Mutating a minibinder against a secreted protein from Halobacteria

The target, a secreted protein from Halobacteria or possibly one domain of it: MERRDVLGTACSFVVAAVADCLSDQDEIGMSDSVPTEITNWEATRDLAQDAVPASDEPPRITVDGDSTVVVEGYIIYPSGNCDELVISPDRTEYDPEDGSLSVWVGYIRDQEPGEDCSIPESSTPYQVRVSFDDGVPDTVTALEYGSHGEREATKP

The starting minibinder: QFERVARRAAAYAQRNGASDATFDRFAEQRFGGLPYPSEASKRRFLRRMKRRMKAYYERVQQQ

Here is the predicted structure of the unmutated complex.
């Protein structure tokens, strides 16, 4: 009867089962197979502020479904009328050789000579969705260039 | 959005001549100071921005 109280042996059985699951997931997650190309790029600013990371946090990287990377954040920029947000597919780069995606969100100064920057510091939530032909990249880097500095998030 | 930048690039081209060099200067002025992972990445991005500004300018000239 005290042998059966050695549920430590049963704990070994449970650990082995967990190890099998982790081993399978780790092996699958280490595949060199990555997407070939981006098939869709979308962005929106129509989000609740509390649905995205705070302005003092890095952007958030998630996976939606099997083949979509989602980058979300909250960007602050120095002036609403002198600065232009850059949220563009032209700042998204995918390298299929490395299986690496880079998503950059930021601003530029777009001021004419003599123009006053009358609108003060401005801010917006954002979401960028990048879809692929098959699965998602091995690594994703999200860069946010705001008035308070550059913030970076990386996923695996 | 890009449209305000494109309008200002068109105005700049009207003042300074609509040459390739003029659009290169404007693109460098607006975007050249951004962080880029490499010089090659910078050249690719500036080339894309220049192409979009020139296309906008040509559309405006047809009106």
């Amino acid at each position: 009867m005290e042998r059966r109280d050695v549920l430590g042996t049963a704990c070994s059985f449970v650990v082995a089962a967990v190890a099998d699951c982790l081993s399978d997931q780790d092996e699958i997650g280490m595949s060199d197979s990555v997407p070939t190309e981006i098939t869709n790029w979308e962005a929106t600013r129509d989000l609740a502020q509390d649905a995205v990371p705070a302005s003092d946090e890095p952007p958030r990287i998630t996976v939606d479904g099997d083949s979509t990377v989602v980058v979300e954040g909250y960007i602050i920029y120095p002036s609403g009328n002198c600065d232009e947000l850059v949220i563009s597919p032209d700042r998204t780069e995918y390298d299929p050789e490395d299986g690496s995606l880079s998503v950059w969100v930021g601003y530029i100064r777009d001021q004419e000579p003599g123009e006053d920057c009358s609108i003060p510091e401005s801010s917006t939530p954002y979401q960028v969705r990048v879809s692929f032909d098959d699965g998602v990249p091995d690594t994703v880097t999200a860069l946010e260039y705001g008035s308070h500095g550059e913030r970076e998030a990386t996923k695996p | 959005q890009f449209e305000r930048v494109a309008r200002r690039a068109a105005a700049y081209a009207q003042r300074n001549g609509a040459s390739d060099a003029t659009f290169d200067r404007f693109a460098e002025q607006r975007f050249g100071g951004l962080p880029y992972p490499s010089e090659a990445s910078k050249r690719r991005f500036l080339r894309r921005m220049k192409r979009r500004m020139k296309a906008y300018y040509e559309r405006v000239q047809q009106q």

All structures and outcomes described here are computed by a structural model and have not been verified by measurement.

Variant 1. The binder receives Q1->V + R4->H + P35->R. Its Q1 grazes target E84 and L85, R4 forms salt bridges with target E84 and D110, and P35 rests against target W104. Predicted binding increases, and all three mutations are kept. V1 packs against target L85 and V86, while H4 hydrogen-bonds to E84 and D110. R35 retains proline's backbone hydrogen bond to target R91, lies against target L143, and pairs with target E150 and E152. Reaching these acids plausibly helps, though the credit cannot be divided.

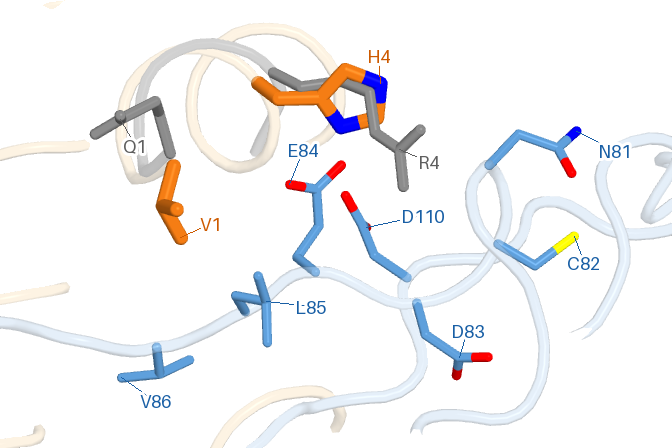
R4->H and Q1->V near target E84, L85, V86 and D110, with old side chains in gray, new ones in orange and target residues in blue. Throughout, dashed lines are the polar contacts of just the one model drawn; the text goes by what most predictions agree on, which may be fewer bonds.

Variant 2. Next comes R30->F + F45->L. Binder R30 lies against target I108 and forms salt bridges with D110 and E112, while binder F45 packs against target D90 and R91. As modelled, this variant may well bind far less tightly than the best design so far, and it is dropped. It has no reliable placement on the target. Phenylalanine cannot pair with acids and leucine offers less surface than a ring, so either could be responsible.

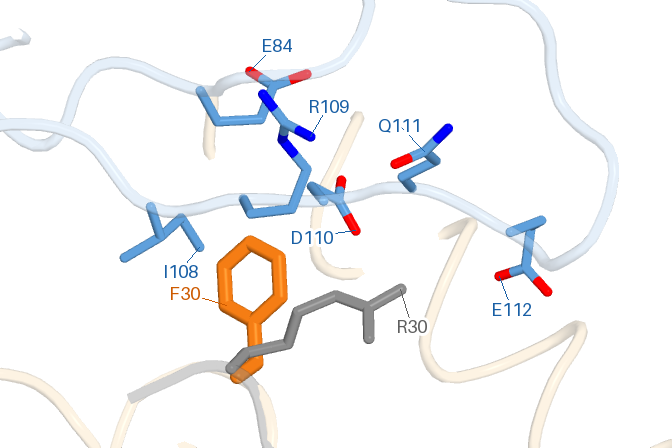
R30->F, overlaid on the earlier design's pose, near target I108, D110 and E112.

Variant 3. The mutations are R35->F + Y36->W + R52->K. Binder R35 pairs with target E150 and E152, Y36 leans on target R91, and R52 pairs with target D90. Bearing these changes, the binder is predicted to bind much less strongly, so none is kept. Its position becomes uncertain. Lost charge at 35 is one possible cause, alongside a bulkier ring at 36 and a shorter reach at 52.

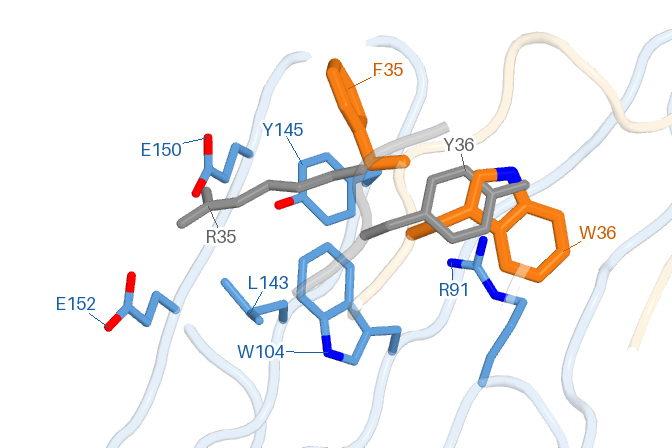
R35->F and Y36->W near target R91, W104, E150 and E152.

Variant 4. R8->S + R48->Y replaces binder R8, which forms salt bridges with target D110, E112 and E115, and R48, which pairs with target D90. In the prediction, this binder falls far short of the best design so far and is set aside. No dependable pose emerges. Both replacements are neutral, probably weakening attraction to separate acidic patches at once.

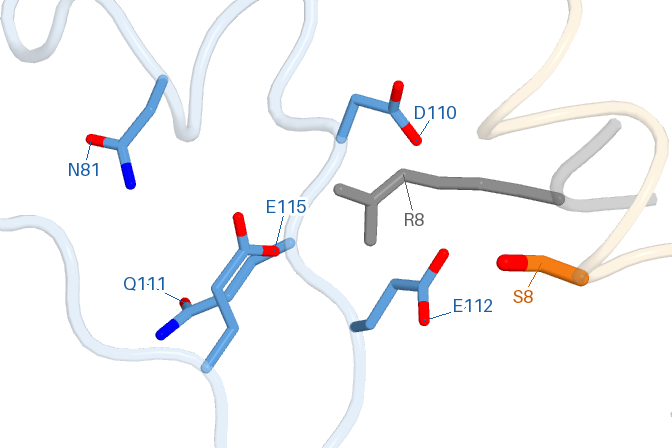
R8->S near target D110, E112 and E115.

Variant 5. In V1->Y + R30->Y, the binder gives up a valine touching target L85 and V86 and the arginine paired with target D110 and E112. It is expected to stick much worse than the best design so far and is discarded. The model cannot settle on a placement. Tyrosine's hydroxyl can donate a hydrogen bond but supplies no positive charge, which may matter at 30.

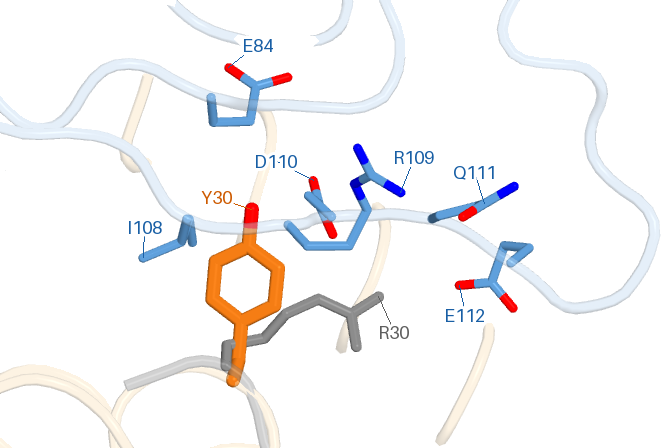
R30->Y, superimposed on the earlier design's pose, near target I108, D110 and E112.

Variant 6. The binder is altered by R8->Y + F45->M, at the arginine facing target D110, E112 and E115 and the ring against target D90 and R91. Its predicted grip loosens greatly, and the pair is dropped. The binding geometry is unresolved. A neutral residue at 8 may leave the acids without a partner, and flexible methionine may imitate a flat ring poorly.

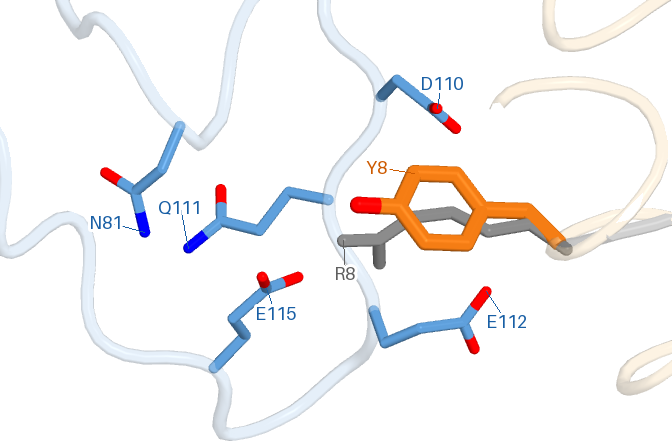
R8->Y, placed on the earlier design's pose, near target D110, E112 and E115.

Variant 7. This one combines V1->I + R30->L + L34->I. Binder V1 touches target L85 and V86, R30 pairs with target D110 and E112, and L34 nestles against target R91, W104 and I108. Computed binding decreases sharply, so the best design so far stands. There is no trustworthy pose to inspect. The isoleucine swaps are chemically modest, making lost charge at 30 the likelier cause, although altered branching at 34 could disturb packing.

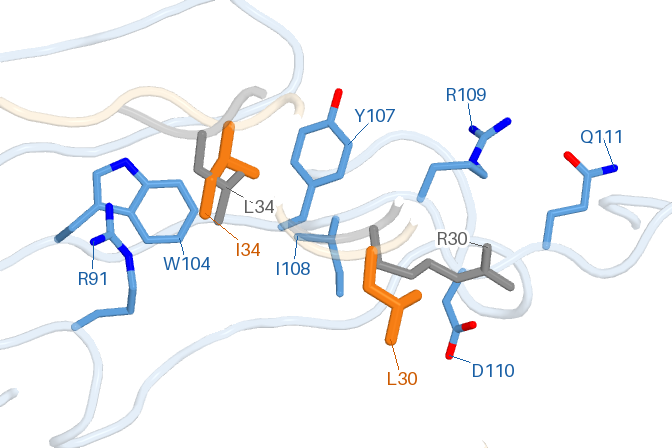
R30->L and L34->I near target R91, W104, I108 and D110.

Variant 8. P37->R + R48->K changes a binder proline that only brushes target E93 and S102, and an arginine bonded to both the side chain and backbone of target D90. The model suggests this variant may well bind more tightly than the best design so far, and both mutations carry forward. R37 hydrogen-bonds to the backbone and side chain of target S100. K48 keeps the D90 salt bridge without the backbone bond, and binder R8 loses touch with target E112. The new loop bonds may outweigh these losses.

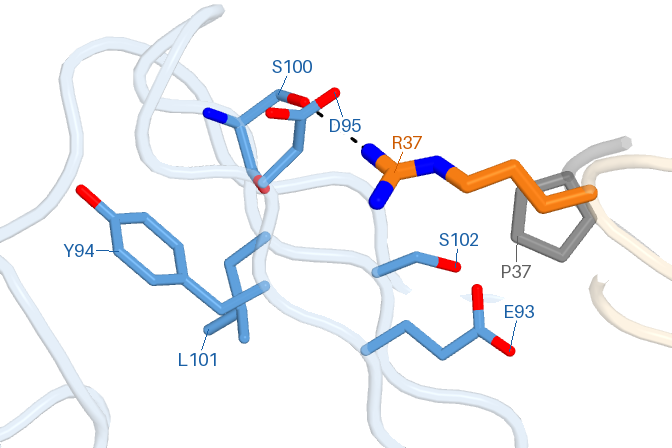
P37->R near target E93, D95, S100 and S102.

Variant 9. The mutations are R8->E + S41->A. Binder R8 now pairs with target D110 and E115, and S41 hydrogen-bonds to target E93. With these substitutions, the binder is expected to bind far less strongly, and they are discarded. Its placement is unreliable. Glutamate at 8 would likely repel the target's acids, while alanine lacks serine's hydrogen-bonding hydroxyl.

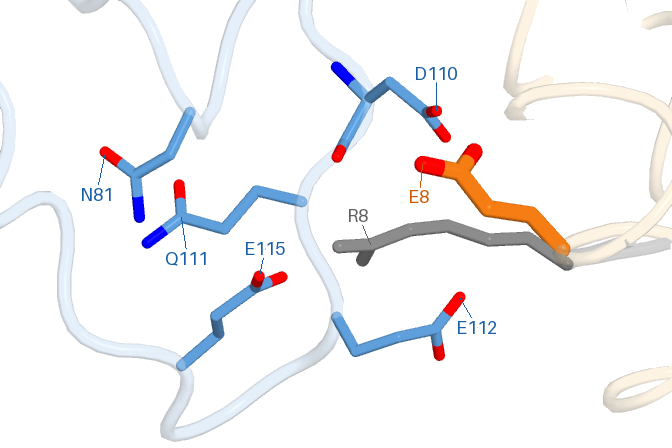
R8->E, overlaid on the earlier design's pose, near target D110, E112 and E115.

Variant 10. R8->M + R35->K replaces the binder's partner for target D110 and E115 and its partner for target E150 and E152. Assessed in the model, the binder greatly underperforms the best design so far, which stays. No clear pose is found. Methionine is long but uncharged, and lysine is charged but lacks arginine's broad hydrogen-bonding tip, so each may preserve only part of what is needed.

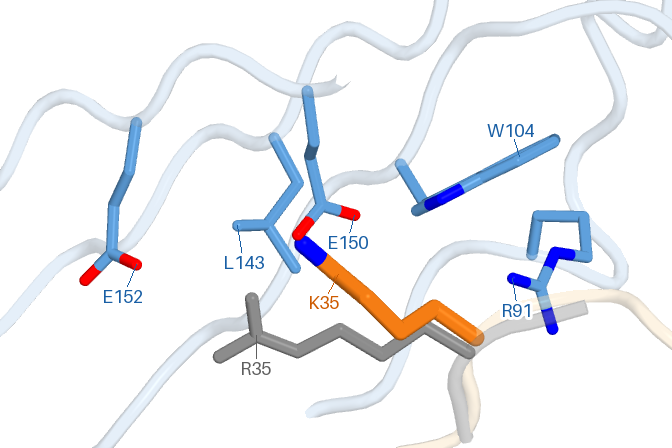
R35->K, superimposed on the earlier design's pose, near target L143, E150 and E152.

Variant 11. Next is H4->R + A6->M. Binder H4 packs against and hydrogen-bonds to target E84, while A6 has no lasting target contact. This binder is predicted to stick better than the best design so far and takes its place. The restored R4 forms a salt bridge with target D110 and hydrogen-bonds to the backbones of target N81 and D110. M6 makes no stable contact, and binder R30 slips off target I108. Arginine probably drives the gain, suggesting that variant 1 improves despite its histidine, though an indirect effect of M6 remains possible.

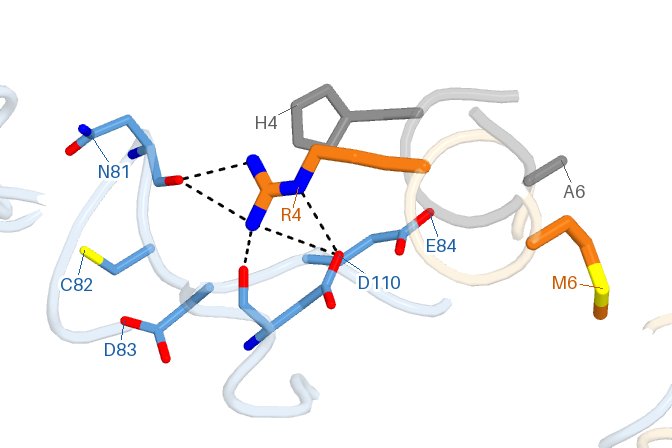
H4->R and A6->M, with target N81, E84 and D110.

Variant 12. The binder takes R30->H + R44->F. Its R30 packs and pairs with target D110, whereas R44 has no steady partner at this stage. The modelled grip loosens, and neither mutation is kept. H30 only skims target I108, R109 and D110, and F44 finds no lasting contact. Although binder R37 gains a salt bridge with target D98, the short, mostly neutral histidine loses the one with D110, which may explain the decline.

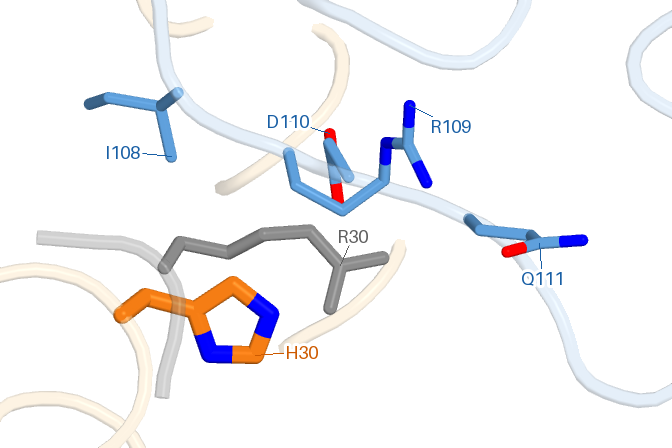
R30->H near target I108, R109 and D110.

Variant 13. F2->N + S38->Y exchanges a binder ring lying on target V86 and S88, and a serine without a stable contact. The predicted change in binding is a large decrease, so both are dropped. N2 makes a backbone hydrogen bond to target E84 but loses the ring's packing, and Y38 merely grazes target E93, D95 and D98. Binder R4 also shifts from the backbone of target D110 toward G80. Lost hydrophobic cover near V86 is a plausible cause.

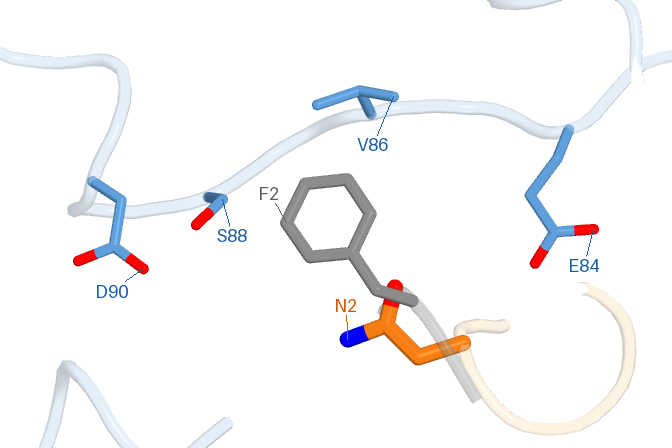
F2->N near target E84, V86, S88 and D90.

Variant 14. R8->E + R30->E changes binder arginines that both pair with target D110, with R8 also reaching E115. By the prediction, this variant may well bind much less tightly than the best design so far, and it goes no further. The model finds no convincing arrangement. Reversing both charges beside the same acidic loop probably turns attraction into repulsion.

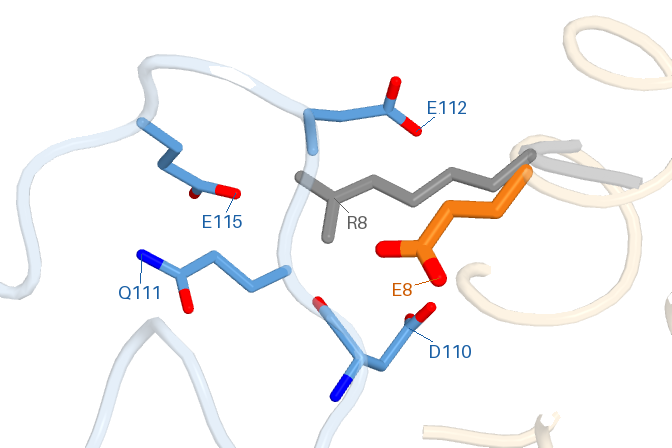
R8->E, placed on the earlier design's pose, near target D110, E112 and E115.

Variant 15. The mutations are R30->E + S41->P + F45->V, at the binder residues contacting target D110, E93, and D90 with R91, respectively. Bearing them, the binder has far weaker computed binding, and they are abandoned. Its pose is indeterminate. Charge repulsion at 30, a lost hydroxyl and possible helix strain at 41, and reduced packing at 45 could each contribute.

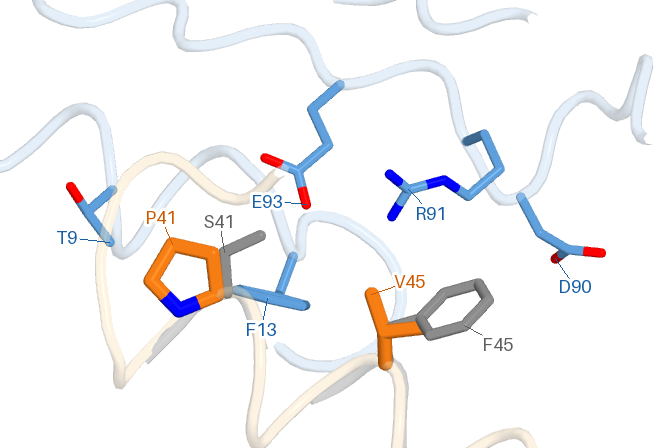
F45->V and S41->P, overlaid on the earlier design's pose, near target D90, R91 and E93.

Variant 16. In R4->I + R37->K + R52->K, the outgoing binder arginines bond to target N81 and D110, to S100, and to D90, respectively. This binder is predicted to perform far below the best design so far and is not retained. It cannot be placed reliably. Isoleucine's side chain offers neither charge nor hydrogen bonds, and the lysines may not reproduce arginine's reach.

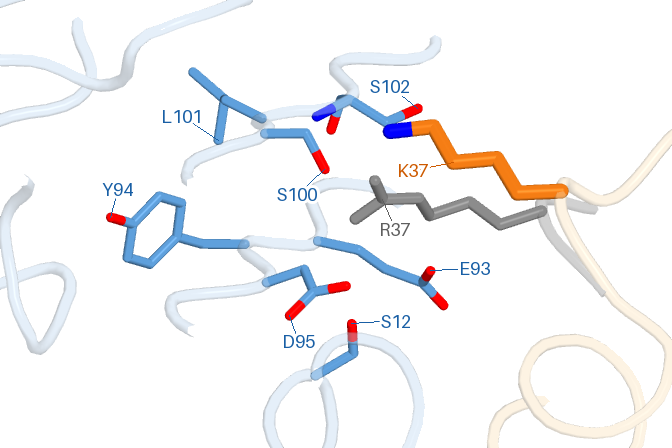
R37->K, superimposed on the earlier design's pose, near target E93, D95 and S100.

Variant 17. The binder receives V1->Q + K42->E + E58->R. Its V1 now rests on target S88, while K42 and E58, in the third helix, have no lasting target contact. It is expected to stick better than the best design so far, and the mutations are kept. Q1 only brushes target E84, and E42 and R58 make no stable contact. Elsewhere, binder R37 gains a salt bridge with target D98 and Y36 settles against target R91, while F2, R4 and L34 lose some packing. These contacts do not clearly explain the gain.

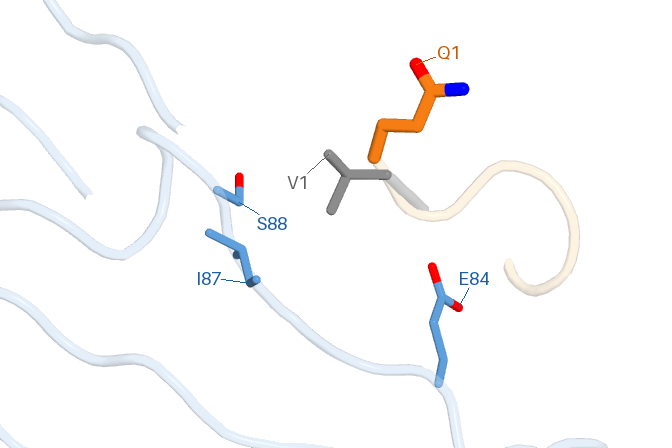
V1->Q near target E84, I87 and S88.

The best design overall is variant 17, with a confidently modelled interface and far better predicted binding than the start: QFERVMRRAAAYAQRNGASDATFDRFAEQRFGGLRYRSEASERRFLRKMKRRMKAYYRRVQQQ

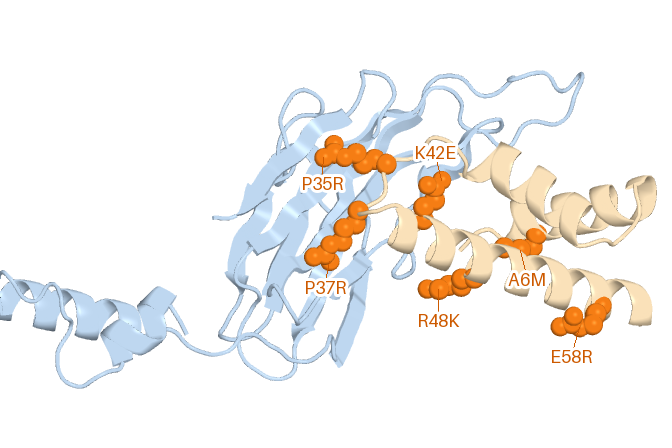
The whole final complex, with the target pale blue, the binder pale orange, and side chains that differ from the start as orange spheres.

The predictions favor a binder that meets this acidic target with positive side chains. Binder R4, R8, R15 and R30 engage the target loop bearing D110, E112 and E115. Binder R35 reaches target E150 and E152, and R37 reaches D98 and S100. In the third helix, R44 and the hydroxyl of S41 meet target E93, while K48 and R52 pair with D90. Lysine appears acceptable at 48, but every variant with lysine at 35, 37 or 52 fares much worse.

Among these charges, the predictions favor hydrophobic or aromatic packing: binder F2 on target V86 and I108, F31 and L34 around I108 and W104, and Y36, F45 and M49 around R91 and D90. They argue against neutral or acidic residues at binder positions 8 and 30, and more tentatively against losing the rings at 2 and 45 or the hydroxyl at 41. Because every variant combines mutations, each single-position preference remains an inference.